# Substitutions in a minibinder against UPF0102 protein BQ09720

The target is the UPF0102 protein BQ09720 of *Bartonella quintana*. Its binding site comprises a helical face and neighbouring loops, rich in aromatic and basic residues. The binder has 67 residues.

Target sequence: MKKERRQKSFHRGVRAEKWAAWWLRFKWFHIAEIRFKTKCGEIDLIARRGNLVLIVEVKARSTLAEAMAAVSRMNERRIEAAADIWLARQKDRALLDVRFDLIAILPWRLPQHIPAFFTSDK

Starting binder: PPPGALADFLREMGYSEEQLRHVARQFLELIATGRAEVPDPDAQLLAFARSMGYASVEEYRRWAAEP

Predicted structure:
């Protein structure tokens, strides 16, 4: 039975983010940030196409269900807090439409892009 | 991006030729069904085909269709 080691898991995460970035670029998004870190949280990718800003969480898992389950409510709050910080730096913030997306990286498959996976409005 | 750069990246991640074809078929299906959420499907299909190492969409479709 295969046991996932810390080193392999870290390297898979970096490659998963690269795959997701490729996928977003094919959709004509510009990658504004990779691993945007703040004291309040971290965002895997921030991408932009015109006034649409994607705040993207990337999960590399064996199945889509596992990738979706890997995003917790605490992660969502941390992502939202980091997004607010990034947005405050944008001169055109008032024009921007923000969407929180999941990109699931599944073995040997095209990335599965789930738009509006969570929202800040509850 | 350089021609074949995506294919090279995926091969480095361990994708076999069969798995690259599977990815190619998935992308063609997304374009064909309008689910790719892309601004210009024709231009993006050509860019994807080139990133997989094919100079034309016709070559890419033919390769993706091989058993």

All structures and outcomes are computed: a prediction, not an assay, decides each result. Each design is built on and compared with the best so far, called the reference. Residues belong to the binder unless marked as the target's.

## 1. p.Pro1Phe

Under p.Pro1Phe, interaction with the target is predicted to be disfavoured. The N-terminal proline rests on target Trp22, and phenylalanine additionally reaches target Arg25 and Phe26. However, Phe9, Val23 and Val38 each lose packing, which may outweigh that gain. The starting binder remains the reference.

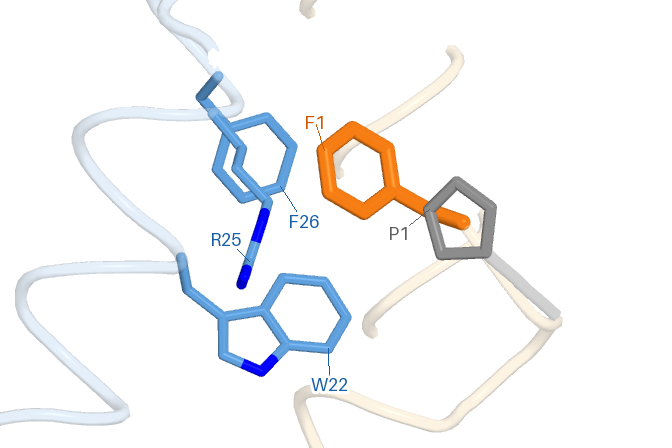
Substitution p.Pro1Phe, with the old side chain grey, the new one orange, and target Trp22, Arg25 and Phe26 blue. These views use one predicted model apiece and draw its polar contacts as dashes; some don't hold up in repeat predictions, and the text doesn't count them.

## 2. p.Met13Gln/p.Gln44Tyr

Introduced together, p.Met13Gln/p.Gln44Tyr give a severely compromised predicted affinity and are dropped. In helix 1, polar Gln13 keeps target Arg15 but loses methionine's contact with target Trp19. In helix 3, Tyr44 packs more widely than glutamine but forfeits its hydrogen bond to the target Phe26 backbone. Either loss could be responsible.

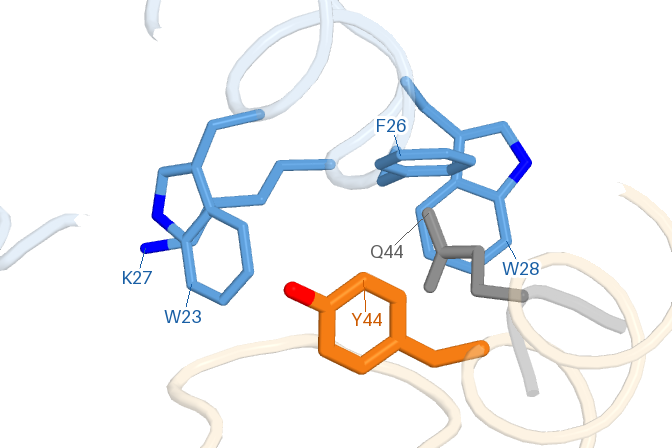
Substitution p.Gln44Tyr beside target Trp23, Phe26, Lys27 and Trp28.

## 3. p.Tyr15Phe/p.Ala36Ser

The prediction for p.Tyr15Phe/p.Ala36Ser is a gain in affinity, and both enter the reference. Without its hydroxyl, loop residue 15 loses a hydrogen bond to target Trp19 but stays against target Trp108. Loop residue 36 only grazes target Lys27, before and after. Packing elsewhere is both gained and lost, so the contacts leave the improvement unexplained.

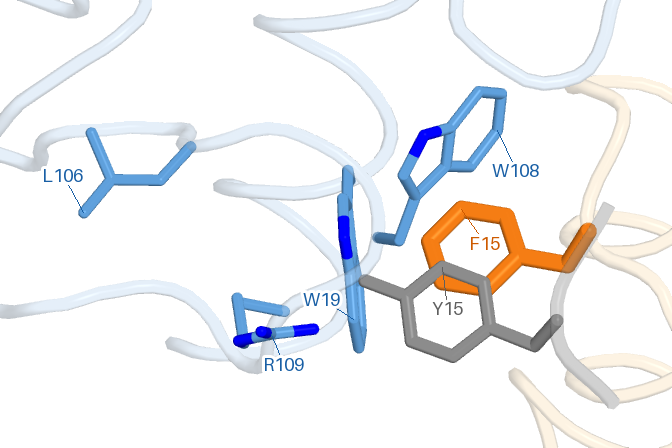
Substitution p.Tyr15Phe beside target Trp19, Leu106, Trp108 and Arg109.

## 4. p.Pro1Phe

Modelled binding after p.Pro1Phe moves slightly upward from the new reference, and the substitution is kept. The ring extends from target Trp22 to target Arg25, Phe26 and now Trp28, without the losses of design 1. Its value apparently depends on the surrounding sequence.

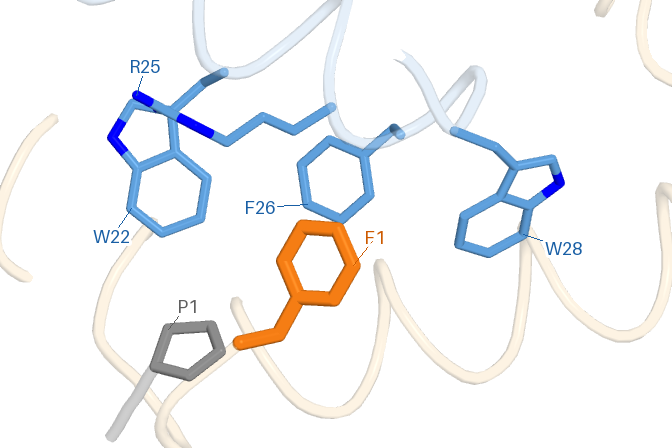
Substitution p.Pro1Phe beside target Trp22, Arg25, Phe26 and Trp28.

## 5. p.Leu10Phe/p.Phe15Trp

Under p.Leu10Phe/p.Phe15Trp, interaction is predicted to be strongly disfavoured, and neither is retained. Residue 10, in helix 1, still meets target Trp19, but Trp15 leaves target Trp108. Met13 also loses target Trp19, and Val23 loses target Arg109. The larger side chains may crowd this region, though their effects cannot be separated.

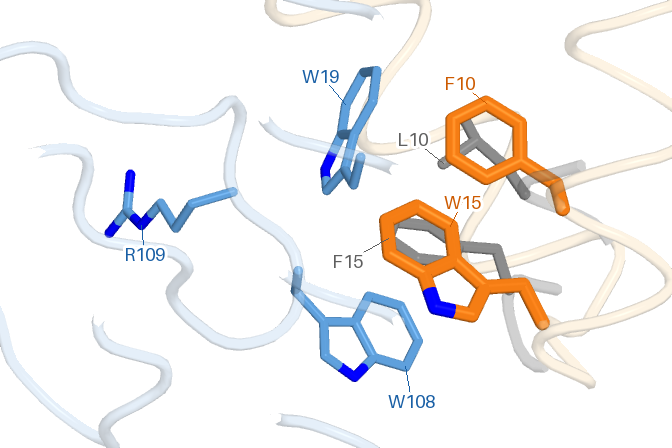
Substitutions p.Leu10Phe/p.Phe15Trp beside target Trp19, Trp108 and Arg109.

## 6. p.Phe1Met/p.Gln26Glu

Introduced into the binder, p.Phe1Met/p.Gln26Glu leave computed affinity roughly conserved, so the reference stands. Met1 lacks the ring's contacts with target Phe26 and Trp28. In helix 2, Glu26 preserves glutamine's hydrogen bond to the target Leu110 backbone and adds a salt bridge to target Arg109. These changes may cancel, or each may matter little.

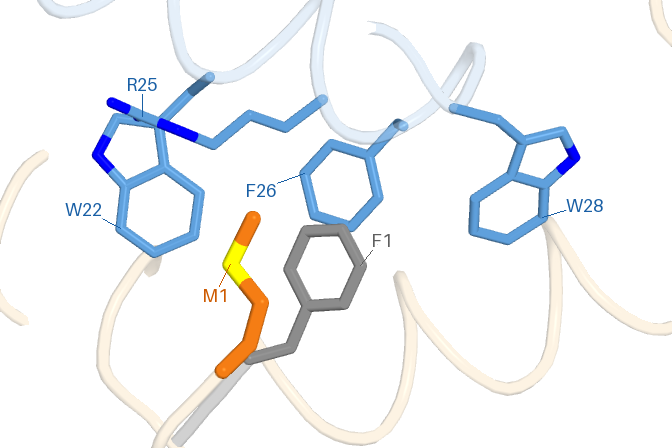
Substitution p.Phe1Met beside target Trp22, Arg25, Phe26 and Trp28.

## 7. p.Val23Ala

The expected result of p.Val23Ala is a loss in affinity, and valine stays. From helix 2, valine lies against target Trp19 and Arg109, whereas alanine touches only target Leu110. A methyl group is probably too small to span the gap between the target's helix and loop.

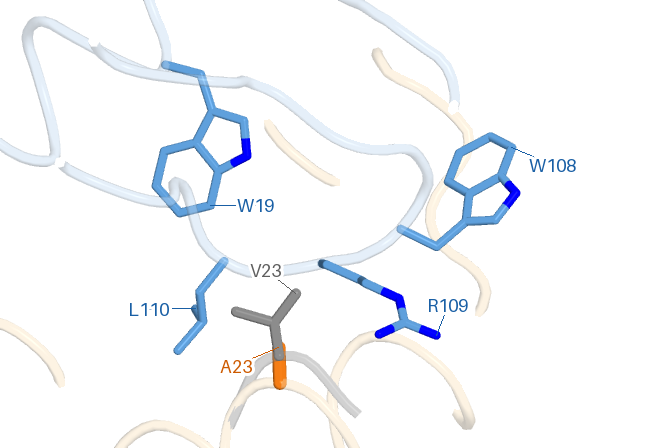
Substitution p.Val23Ala beside target Trp19, Trp108, Arg109 and Leu110.

## 8. p.Phe27His/p.Gln44His

Per the model, binding after p.Phe27His/p.Gln44His moves upward, making this the reference. In helix 2, His27 keeps phenylalanine's contacts with target Trp23 and Leu110. His44 retains the hydrogen bond to the target Phe26 backbone while adding packing against target Trp23, Phe26 and Trp28. A ring that also donates a hydrogen bond plausibly suits this aromatic patch, although neither substitution is tested alone. Ser36 and Pro39 also gain backbone hydrogen bonds to target Lys27 and Trp28, respectively.

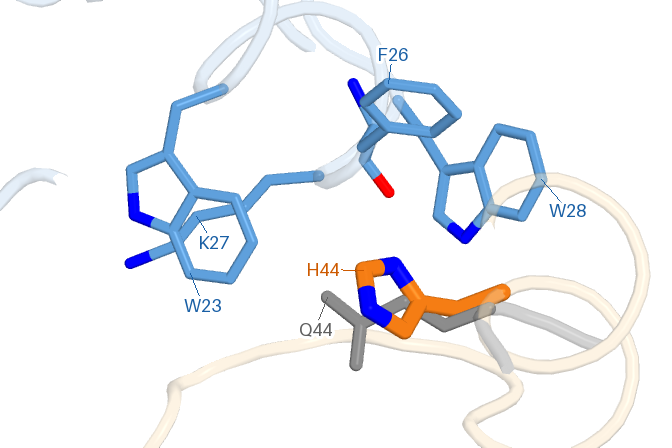
Substitution p.Gln44His beside target Trp23, Phe26, Lys27 and Trp28.

## 9. p.Met13Leu/p.His44Asn

Under p.Met13Leu/p.His44Asn, the modelled interaction is disfavoured, and the pair is discarded. Branched Leu13 loses methionine's contact with target Trp19. Asn44 keeps the backbone hydrogen bond but no longer lies against target Trp23 or Phe26. Reduced aromatic contact at either position could explain the decline.

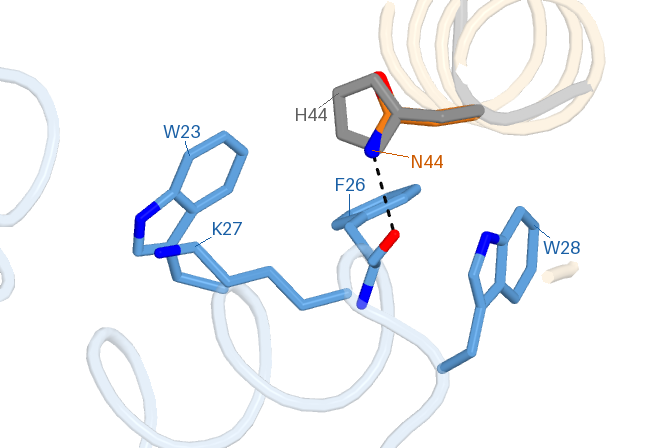
Substitution p.His44Asn beside target Trp23, Phe26, Lys27 and Trp28.

## 10. p.Phe1Asp/p.Ala5Met

Introducing p.Phe1Asp/p.Ala5Met gives an essentially conserved predicted affinity, leaving the reference unchanged. Asp1 gives up target Arg25 and Phe26 and scarcely reaches target Trp22, which Met5 in helix 1 contacts as alanine did. Unless methionine compensates, N-terminal packing seems to contribute little.

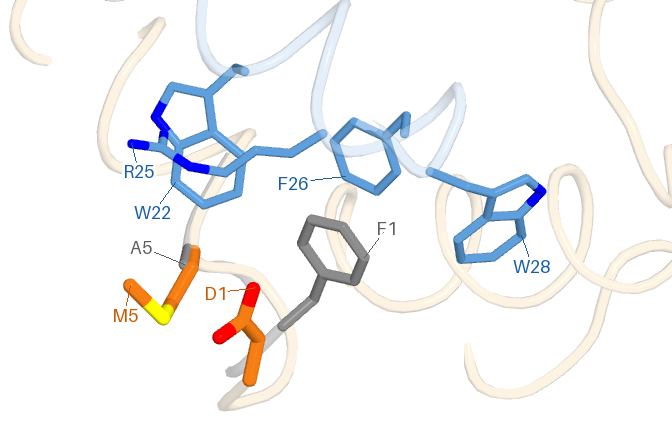
Substitutions p.Phe1Asp/p.Ala5Met beside target Trp22, Arg25, Phe26 and Trp28.

## 11. p.Pro39Tyr

For p.Pro39Tyr, the prediction is no real difference in affinity, and proline is kept. This loop residue loses target Arg49 but preserves its packing and backbone hydrogen bond with target Trp28, which may explain the tolerance.

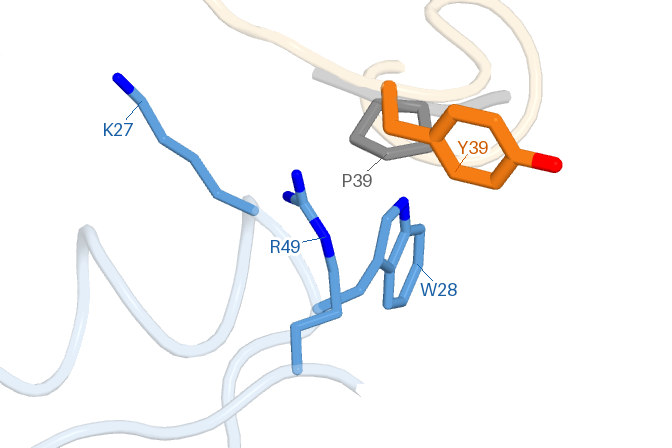
Substitution p.Pro39Tyr beside target Lys27, Trp28 and Arg49.

## 12. p.Met13Leu/p.Gln26Glu

Computed binding after p.Met13Leu/p.Gln26Glu moves neither appreciably up nor down, and the reference holds. Leu13 again loses target Trp19, and Glu26 again pairs with target Arg109. This suggests that p.His44Asn drives the decline in design 9, although the salt bridge could mask a cost of leucine here.

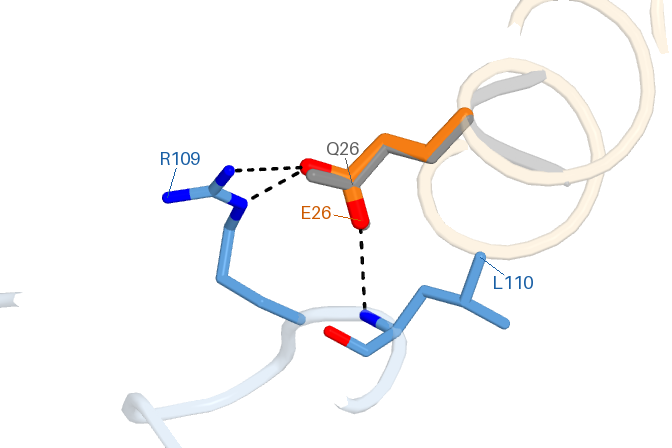
Substitution p.Gln26Glu beside target Arg109 and Leu110.

## 13. p.Phe1Tyr/p.Leu30Tyr

Under p.Phe1Tyr/p.Leu30Tyr, interaction is expected to be largely unaffected, and neither is adopted. Tyr1 keeps the ring's packing and adds a hydrogen bond to the target Arg25 backbone. Tyr30, in helix 2, meets target Trp23 as leucine did. Hydrogen bonds lost at His22 and Ser36 may offset the addition.

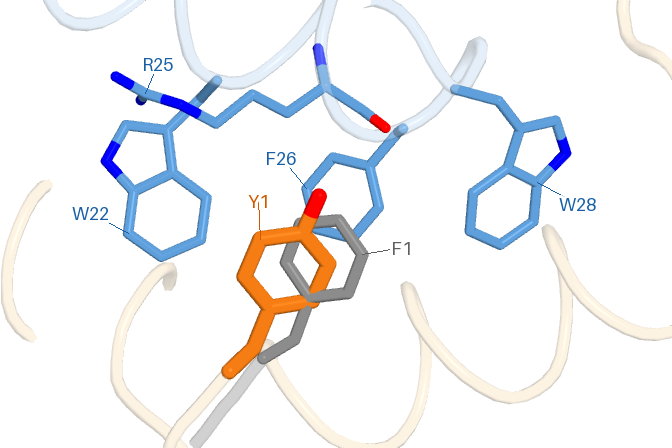
Substitution p.Phe1Tyr beside target Trp22, Arg25, Phe26 and Trp28.

## 14. p.Pro39Asp/p.Phe48Ile

Introduced together, p.Pro39Asp/p.Phe48Ile sharply compromise modelled affinity and are rejected. Asp39 forms a salt bridge with target Arg49 but loses both packing and hydrogen bonding to target Trp28. In helix 3, the smaller Ile48 keeps target Trp23 and Phe26 but misses target Leu110. Ser36 and Val38 also release target Lys27, so a displaced binder loop, the missing ring or both may be responsible.

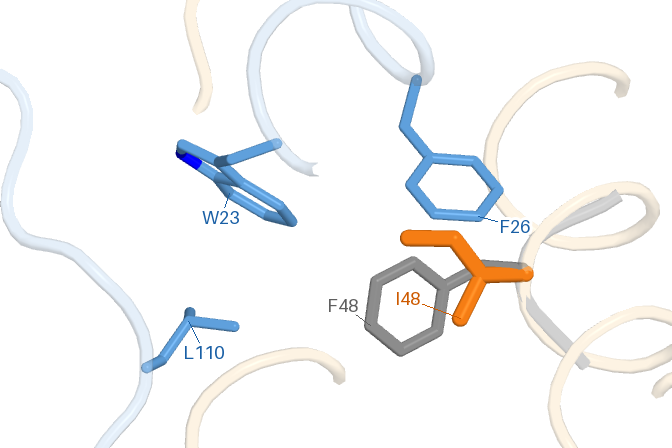
Substitution p.Phe48Ile beside target Trp23, Phe26 and Leu110.

## Final design and target preferences

Design 8 is the best overall. It carries p.Pro1Phe/p.Tyr15Phe/p.Phe27His/p.Ala36Ser/p.Gln44His, has a confidently modelled interface, and is predicted to bind far better than the starting binder.

Final binder: FPPGALADFLREMGFSEEQLRHVARQHLELIATGRSEVPDPDAHLLAFARSMGYASVEEYRRWAAEP

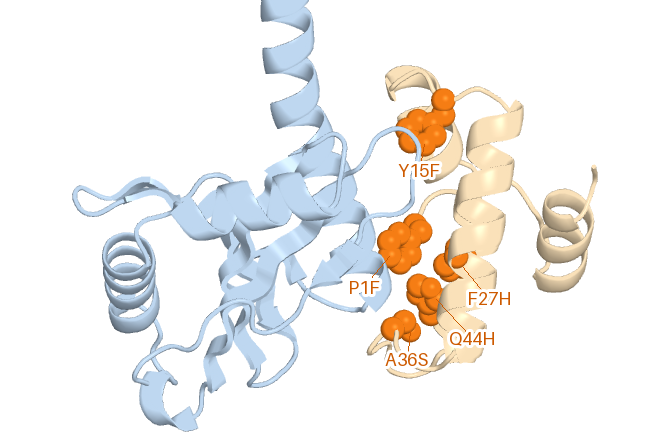
The final complex, with the target pale blue, the binder pale orange and side chains that differ from the start as orange spheres.

The predictions favour hydrophobic cover of target Trp19, Trp22, Trp23 and Phe26, supplied by Leu6, Phe9, Leu10, Met13, Val23 and Phe48, with Phe15 against target Trp108. They also favour the histidine pair at 27 and 44, and hydrogen bonds from residues 26, 39 and 44 to target Leu110, Trp28 and Phe26, respectively. Positions 1, 5 and 30 appear more permissive, and added salt bridges bring no clear benefit.

The predictions argue against shrinking Val23. On the less direct evidence of paired substitutions, they also discourage enlarging residues 10 and 15, glutamine at 13, aspartate at 39, removing the ring at 48, and any residue at 44 that sacrifices either its packing or its hydrogen bond.